An arginine next to the C-terminus stands out in the binding site on small ribosomal subunit protein uS15 from Orientia tsutsugamushi. It lies in a loop beside a largely helical surface of basic and hydrophobic side chains. The binder is an antibody Fv. All structures here are computer models, and the effects on binding are predicted from them rather than measured.

Target: MSITVERKKALISEYADLEKNTGSVEVQCAILTERIINLTQHCKINFKDFHSKRGLLMLVSSRRKLLSYLKKKDLNRYTQLINRLGLRK

Starting design: VH: QVQLVQSGAEVKKPGSSVKVSCKASGGSSTFTEDSWVRQAPGQGLEYLGYIFDFADLIRYNQKFKGRVTITADKSTSTAYMELSSLRSEDTAVYYCAREEMPSESDDYNEYWGQGTMVTVSS VL: DVVMTQSPLSLPVTLGQPASISCRSSQSLVNSDGYNVLYWFQQRPGQSPRRLIYKASSRASGVPDRFSGSGSGTDFTLKISRVEAEDVGVYYCMQFKYFPYTFGQGTKLEIK

Here is the predicted structure of the unmutated complex.
């Protein structure tokens, strides 16, 4: 599930550390979370679309890898990020 | 097939907290979303928040501004909703609901608990 | 928050006659796939809500075919072709395109 250019820019602005870290783990996780939310909604109303269910699994796995990396490298940033995104520990 | 059974009615004082449980029996889907909805006496339905364990998501209606906490315990198949700093307007029946993402052979399933009356009075 | 407005709020109907309930949203509920992100629920007296319609027009499993949903964008309708005694209760539309998810005020259906 895609997101708009405007929404992506807003997520970058909100989650980038200061003005220049658009590719940070926080930004990537925020974009993935938005895509996961949108794809979940799609699956609820198109519940026989099993390609989208597979896509949802892939997005969740990608976010888990990034979060696992961040948790190992900087627990403080990890804790703040999951709270901001509404994610379970 | 799936049954959601909620904890019993509670009478609470303003300023206190309540924790409502919702136990699921039957079913084994890994793609479940558990929601909490309330209904004040004689009033309509109001959405509190949800937990979608597969996607590690927990979302809360900002109207409650940090007063709501939703958790789940997989070992007991029980979800919980805690509402803190209770006010008289929090008097309501609180429902848990579960939506299950289907496998190829199933329809989208929805289940509701029986409701838990929470009365907040001085 | 997306405001969901139902009319009428009270709907007395003669047994066997049709009933129609309107729901209007303050924002379009059409998602990028062209589907409406809207449920209809029934709540019988003393019971928990039960989903009747998903995707604005598709009946949930086990829902009698006398229930039908229609509409798109901001305007939606639930129809009951022939009201039966078991249809007494309150009917809600709910949007889940935007969080927080929101319900209409409810329409109380009663037999005259």
């Amino acid at each position: 599930m895609s997101i708009t250019v405007e929404r992506k820019k807003a997520l970058i602005s909100e989650y980038a550390d200061l003005e220049k870290n658009t590719g940070s783990v926080e930004v990537q996780c925020a974009i993935l979370t938005e895509r996961i939310i949108n794809l979940t909604q799609h699956c609820k109303i198109n519940f026989k679309d099993f390609h989208s269910k597979r896509g949802l699994l892939m997005l969740v796995s990608s976010r888990r890898k990034l979060l696992s990396y961040l948790k190992k490298k900087d627990l403080n940033r990890y804790t703040q990020l999951i709270n901001r995104l509404g994610l379970r520990k | 097939q799936v049954q959601l059974v909620q904890s019993g009615a509670e009478v609470k004082k303003p300023g206190s907290s309540v924790k409502v449980s919702c136990k699921a029996s039957g079913g084994s889907s890994t793609f479940t979303e558990d929601s909490w909805v309330r209904q004040a006496p004689g009033q309509g339905l109001e959405y509190l928040g949800y937990i979608f364990d597969f996607a590690d998501l927990i979302r809360y209606n900002q109207k409650f501004k940090g007063r709501v906490t939703i958790t789940a315990d997989k070992s007991t198949s029980t979800a919980y909703m805690e509402l803190s700093s209770l006010r008289s307007e929090d008097t309501a029946v609180y429902y848990c609901a579960r939506e299950e993402m289907p496998s190829e052979s199933d329809d989208y399933n929805e289940y509701w608990g029986q409701g838990t009356m929470v009365t907040v009075s001085s | 928050d997306v405001v969901m407005t139902q009319s009428p709020l009270s709907l007395p109907v003669t047994l066997g006659q049709p009933a129609s309930i309107s729901c209007r949203s303050s924002q379009s509920l059409v998602n990028s796939d062209g589907y409406n992100v809207l449920y209809w629920f029934q709540q019988r007296p003393g019971q928990s809500p039960r989903r009747l319609i998903y995707k604005a027009s598709s009946r949930a499993s086990g829902v009698p075919d006398r229930f039908s949903g229609s509409g798109s964008g901001t305007d939606f309708t639930l129809k009951i072709s022939r009201v039966e005694a078991e249809d007494v209760g309150v009917y809600y539309c709910m949007q889940f395109k935007y969080f927080p998810y929101t319900f209409g005020q409810g329409t109380k259906l009663e037999i005259k």

HC and LC mark the binder's heavy and light chains, and residues without a prefix belong to the target. Numbering is sequential along each chain. Each mutant is built on and compared with the reference, the best design so far, which is initially the starting design.

## Mutant 1: HC F31Y

HC F31Y adds a hydroxyl to a CDR-H1 ring that rests against K53. Think of this swap as neutral for predicted binding. The tyrosine keeps the K53 contact and gains no hydrogen bond, so the hydroxyl appears to add little. The reference is unchanged.

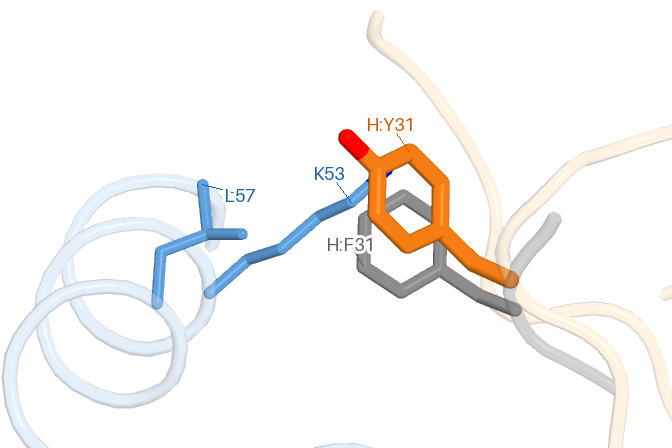
HC F31Y is shown near target K53 and L57, with the old side chain gray, the new one orange and target residues blue. Throughout, dashed lines are the polar contacts of just the one model drawn; some don't hold up in repeat predictions, and the text doesn't count them.

## Mutant 2: HC I51L/D56K/L57T

In CDR-H2, HC I51 lies against R88, HC L57 touches I37, and HC D56 forms a salt bridge with R64 and a backbone hydrogen bond with R88. If the binder is given HC I51L/D56K/L57T, it is predicted to bind far worse. The R88 contacts persist, but the R64 bridge goes and the threonine no longer reaches I37. A lysine among target arginines and the loss of hydrophobic contact are both plausible causes. The reference stays.

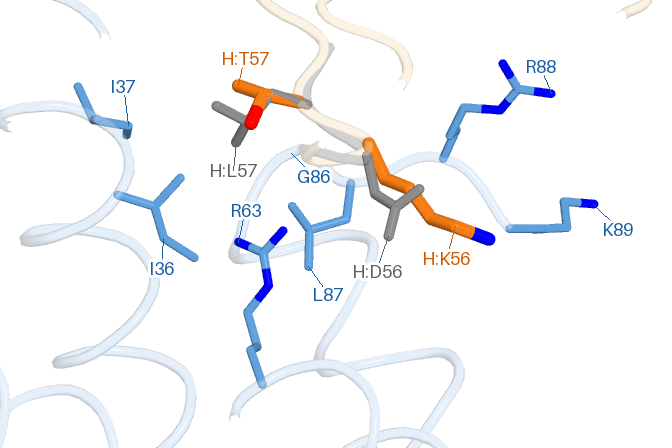
HC D56K/L57T is shown with target I37, R63, G86, L87 and R88.

## Mutant 3: LC D33N

LC D33N removes the charge from a CDR-L1 residue that touches and hydrogen-bonds to H42. Relative to the reference, it seems to leave predicted complex formation unaffected. Asparagine preserves the hydrogen bond, suggesting that a neutral polar group suffices. The swap is not kept.

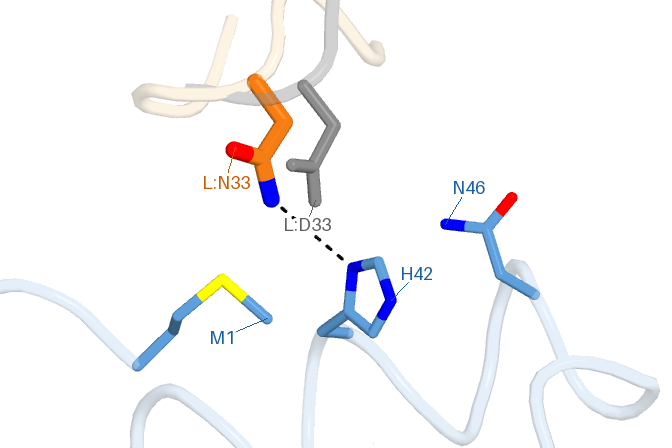
LC D33N is shown with target M1, H42 and N46.

## Mutant 4: HC E99D/LC K97R

HC E99 in CDR-H3 forms a salt bridge with K44, and LC K97 in CDR-L3 hydrogen-bonds to Q41 through its backbone. Think of HC E99D/LC K97R as making no difference to modelled binding. Both interactions survive, probably because aspartate still reaches K44 and the Q41 bond needs no particular side chain. The reference stands.

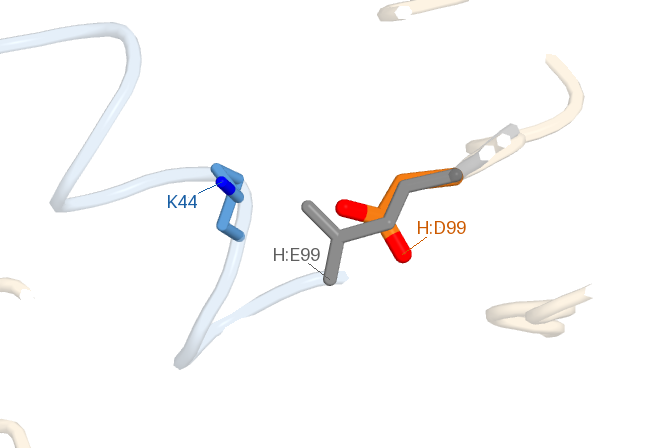
HC E99D is shown with target K44.

## Mutant 5: HC D56T/E99R/LC V37M

HC D56 and HC E99 pair with R64 and K44 respectively, while LC V37 in CDR-L1 touches Q41. Given HC D56T/E99R/LC V37M, the binder is expected to bind worse. The threonine hydrogen-bonds to R63 and the methionine extends to I45, but both salt bridges disappear and HC R99 puts a positive charge beside K44. Poorer charge matching probably outweighs the gains, although no swap is tested alone. None is retained.

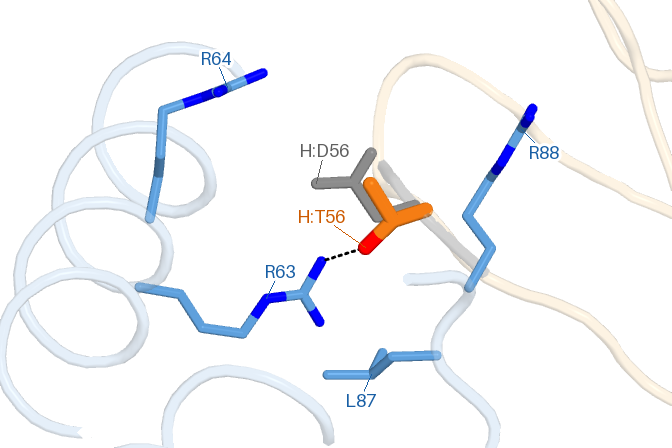
HC D56T is shown with target R63, R64, L87 and R88.

## Mutant 6: HC I58E

HC I58 in CDR-H2 leans on R88 and shares a backbone hydrogen bond with G86. Against the reference, HC I58E appears to leave computed complex formation about the same. Glutamate keeps both contacts without forming a salt bridge, so the backbone may matter more than charge here. The reference is unchanged.

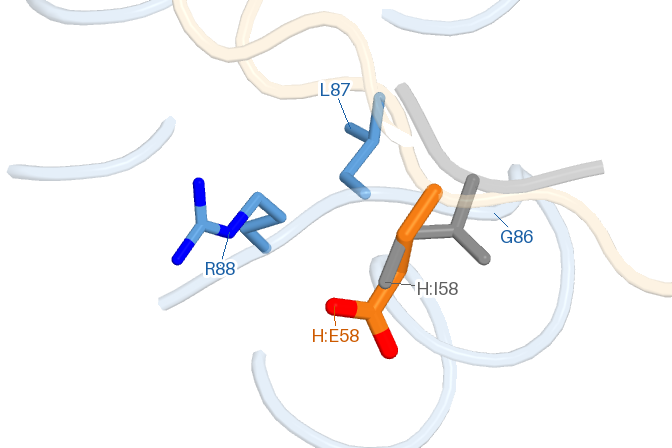
HC I58E is shown with target G86, L87 and R88.

## Mutant 7: HC S103L

HC S103L replaces a CDR-H3 serine that only grazes F50 and K53. Think of it as an upgrade to predicted binding. Leucine settles against K53 and L57, while the HC S105 backbone gains a hydrogen bond to K53 and HC D106 meets F50. The larger side chain probably covers hydrophobic helix surface, including the aliphatic stem of K53, that serine leaves exposed. This mutant becomes the reference.

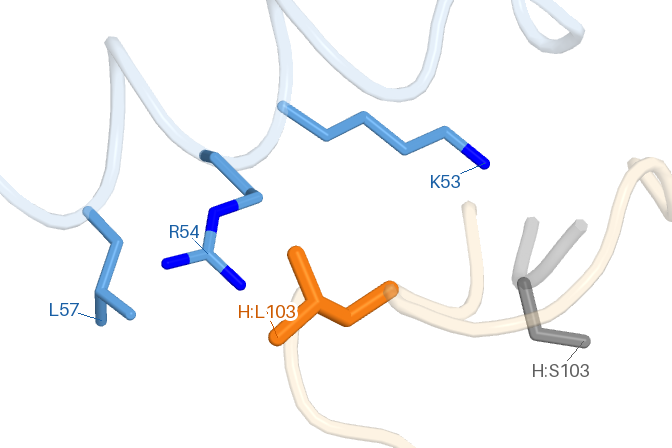
HC S103L is shown with target K53, R54 and L57, with the old binder laid onto the new pose.

## Mutant 8: HC F31L/F54L/R59G

HC F31 now touches K53 and L56. In CDR-H2, HC F54 lies against L57 and V60, and HC R59 brushes I37. If the binder receives HC F31L/F54L/R59G, it is predicted to bind worse. HC L31 retains only L56, HC L54 keeps just its backbone bond to R64, and the glycine makes no lasting contact. Losing the aromatic cover over L57 and V60 is a plausible but unisolated cause. The reference stays.

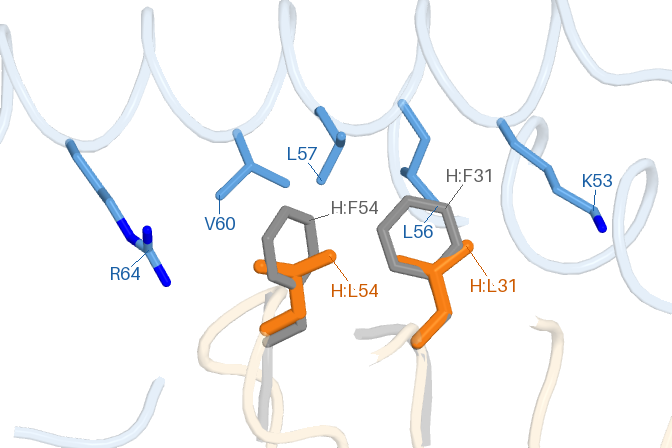
HC F31L/F54L is shown with target K53, L56, L57, V60 and R64.

## Mutant 9: HC E33V/F52I

HC E33 in CDR-H1 forms a salt bridge with K44, and HC F52 in CDR-H2 contacts T40 and L56. Relative to the reference, HC E33V/F52I seems to favor complex formation in the model. Valine only skims T40 and K44, and isoleucine keeps T40. Elsewhere, HC E99 closes against K44, while R88 gains a salt bridge from HC D56 and a backbone hydrogen bond from HC D53. The smaller side chains may let neighboring residues seat better, though neither swap can be credited alone. Both enter the reference.

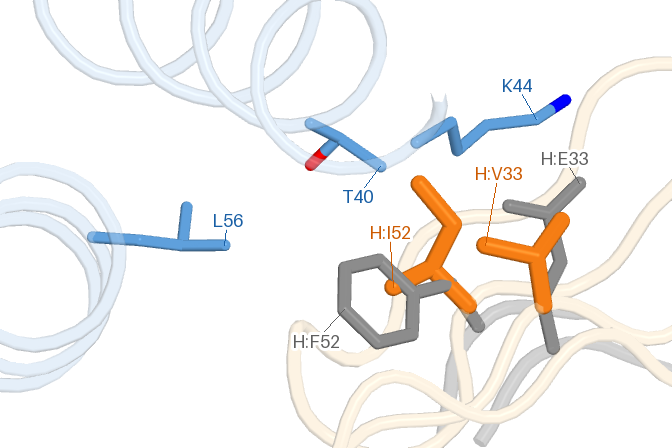
HC E33V/F52I is shown with target T40, K44 and L56.

## Mutant 10: HC D53E/LC K55S

HC D53 in CDR-H2 holds R88 by a salt bridge and a backbone hydrogen bond. LC K55 in CDR-L2 touches I45 and hydrogen-bonds to N46. Think of HC D53E/LC K55S as neutral for computed binding. Both hydrogen bonds go, but glutamate still pairs with R88 and serine still meets I45, which may be enough. Neither swap is kept.

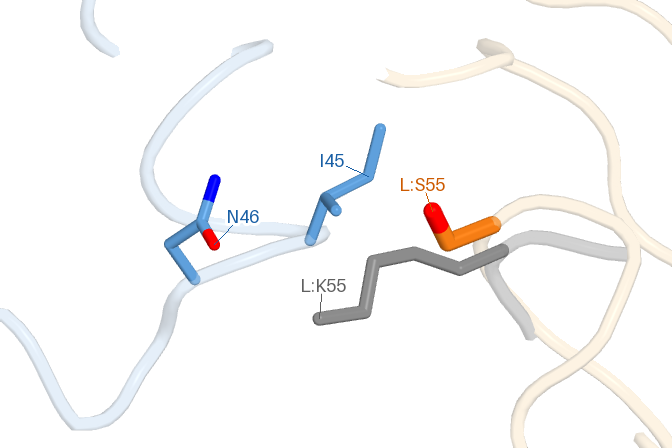
LC K55S is shown with target I45 and N46.

## Mutant 11: HC T32P/LC Y35D/V37Y

HC T32 in CDR-H1 has no stable target contact, while in CDR-L1, LC Y35 rests on N46 and LC V37 just reaches Q41. Given HC T32P/LC Y35D/V37Y, the binder is expected to bind no differently. Proline stays off the target, aspartate touches I45 and hydrogen-bonds to N46, and the new tyrosine covers Q41 and I45. Losses elsewhere, including the bridge from HC D56 to R64, may offset these gains. The reference stands.

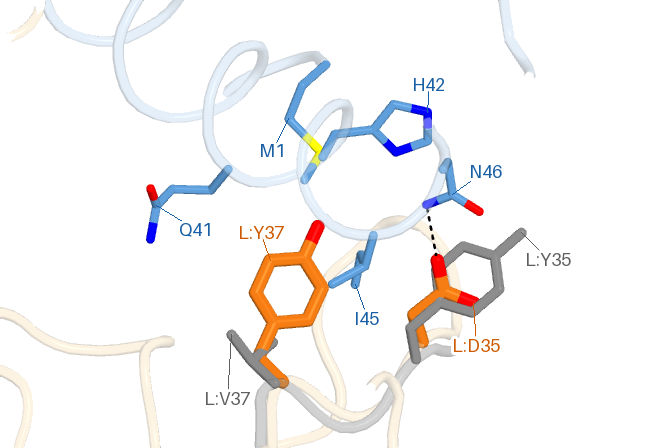
LC Y35D/V37Y is shown with target M1, Q41, H42, I45 and N46.

## Mutant 12: HC Y108D

HC Y108D removes a CDR-H3 ring that lies against F47. Compared with the reference, it seems to leave predicted complex formation unaffected. Aspartate still touches F47, suggesting that this contact does not require an aromatic partner. The swap is not retained.

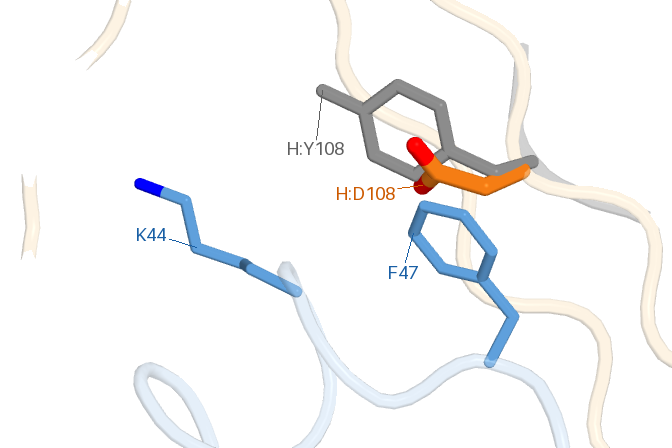
HC Y108D is shown with target K44 and F47.

## Mutant 13: HC F31E/LC V37Y/K97R

HC F31 contacts L56, whereas LC V37 and LC K97 make only glancing contact with Q41. Think of HC F31E/LC V37Y/K97R as an upgrade to modelled binding. The tyrosine lies across Q41 and I45, and neither the glutamate nor the arginine engages the target steadily. Elsewhere, HC L57 gains T33 and HC M101 gains T40. The tyrosine's reach may help, but it makes the same contacts in the neutral mutant 11, so any benefit appears to depend on the accompanying swaps. All three join the reference.

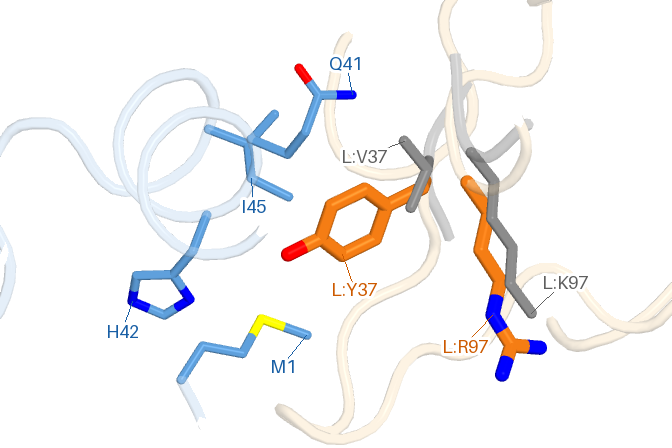
LC V37Y/K97R is shown with target M1, Q41, H42 and I45.

## Mutant 14: HC I51W/LC K55I

HC I51 flanks R88, while LC K55 touches I45 and hydrogen-bonds to its backbone and to N46. If the binder is given HC I51W/LC K55I, it is predicted to bind worse. The new side chains still touch R88 and I45 respectively, but the lysine's hydrogen bonds vanish, and R88 loses its salt bridges with HC D53 and HC D56. Since mutant 10 tolerates losing that lysine, disturbance around R88 by the bulky tryptophan is the likelier explanation, though unproven. The reference stays.

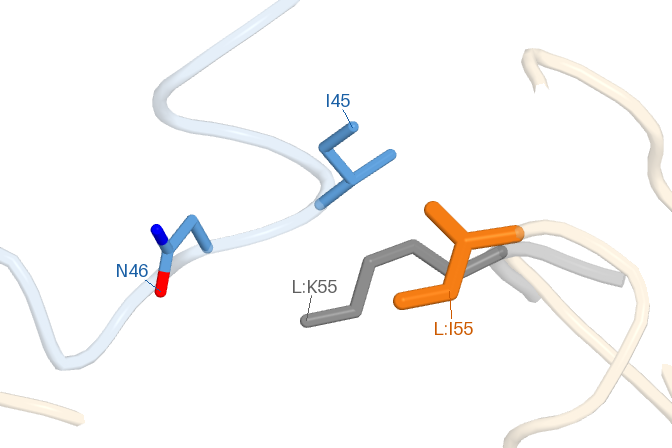
LC K55I is shown with target I45 and N46.

## Mutant 15: HC V33I/D107N

HC V33 now rests against K44, and HC D107 in CDR-H3 sits at the fringe of F47 and K53. Relative to the reference, HC V33I/D107N appears to leave computed complex formation about the same. Isoleucine adds T40 as HC M101 loses it, and asparagine remains peripheral, so contacts seem mainly to be redistributed. Neither swap is kept.

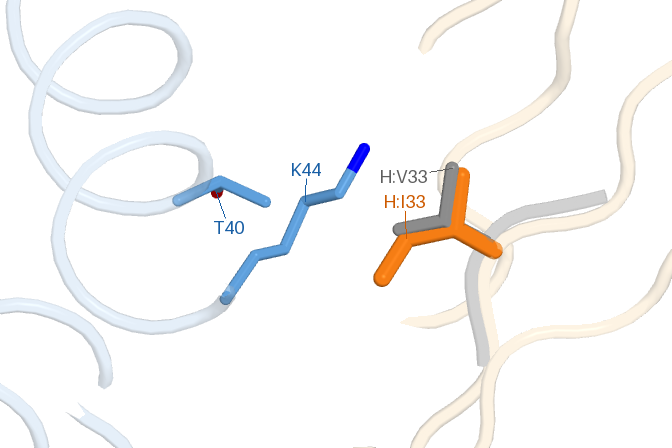
HC V33I is shown with target T40 and K44.

## Mutant 16: HC I51R/LC Y54D

HC I51 lies against R88, and the framework residue LC Y54 covers I45 and F47. Think of HC I51R/LC Y54D as a large downgrade to predicted binding. Neither new residue holds a target contact, and HC D53 loses its bonds to R88. Arginine may repel R88, and aspartate is probably a poor substitute for a ring on a hydrophobic patch, but their shares of the loss are unknown. The reference stands.

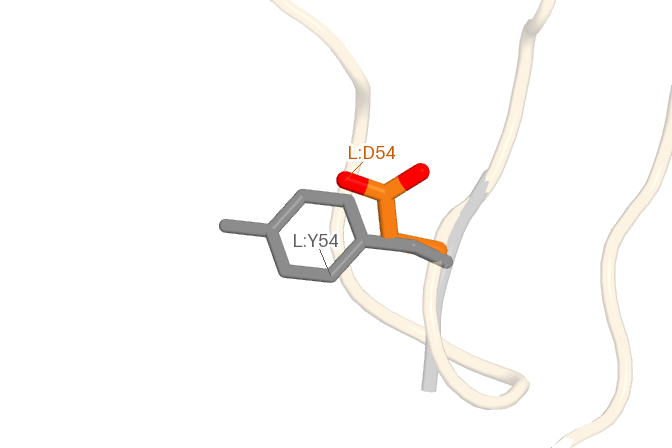
LC Y54D is shown with the old binder laid onto the new pose and no target residue near enough to draw.

## Mutant 17: HC A55D/I58N/D106M

In CDR-H2, HC A55 and HC I58 make backbone hydrogen bonds to R63 and G86 respectively, and HC I58 also touches R88. HC D106 in CDR-H3 contacts K48. Given HC A55D/I58N/D106M, the binder is expected to bind far worse. The model cannot place it reliably on the target, so contacts do not explain the result. These swaps are not retained.

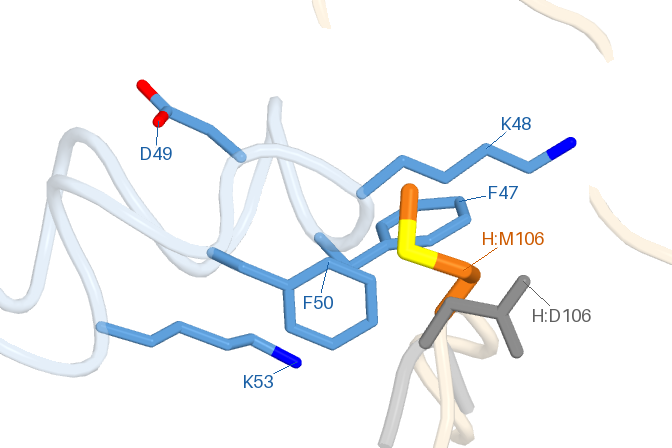
HC D106M is shown with target F47, K48, D49, F50 and K53, with the mutant laid onto the earlier design's pose.

## The final design and the target's preferences

The best design overall is mutant 13, which carries HC F31E/E33V/F52I/S103L and LC V37Y/K97R. Its interface is modelled with confidence, and it is predicted to bind far better than the starting design.

Final design: VH: QVQLVQSGAEVKKPGSSVKVSCKASGGSSTETVDSWVRQAPGQGLEYLGYIIDFADLIRYNQKFKGRVTITADKSTSTAYMELSSLRSEDTAVYYCAREEMPLESDDYNEYWGQGTMVTVSS VL: DVVMTQSPLSLPVTLGQPASISCRSSQSLVNSDGYNYLYWFQQRPGQSPRRLIYKASSRASGVPDRFSGSGSGTDFTLKISRVEAEDVGVYYCMQFRYFPYTFGQGTKLEIK

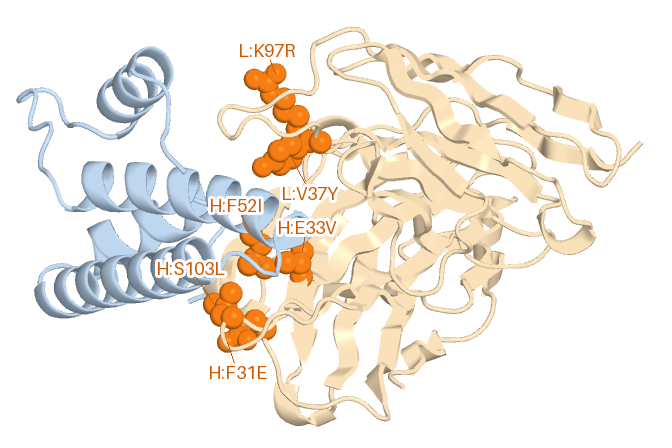
The whole final complex is shown with the target pale blue, the binder pale orange and side chains that differ from the start as orange spheres.

The predictions favor an acidic CDR-H2 around R88, with carboxylates at HC 53 and HC 56, a moderate aliphatic side chain at HC 51, and backbone hydrogen bonds to R63, R64, G86 and R88. On the helices they favor hydrophobic cover: an aromatic ring at HC 54 by L56 and V60, and leucines at HC 57 by I37 and at HC 103 by K53 and L57. The last is the only gain traced to a single swap.

Near K44, the preferred combination is an acid at HC 99 with compact hydrophobic residues at HC 33 and HC 52. Tyrosines at LC 37 and LC 54 suit the stretch from Q41 to F47, and a hydrogen-bonding residue at LC 33 suits H42. HC 31 and HC 108 appear more permissive.

The predictions argue against positive charges facing K44 or the arginines around CDR-H2, extra bulk at HC 51, and removal of the rings at HC 54 or LC 54, although each of these warnings rests on swaps made in combination.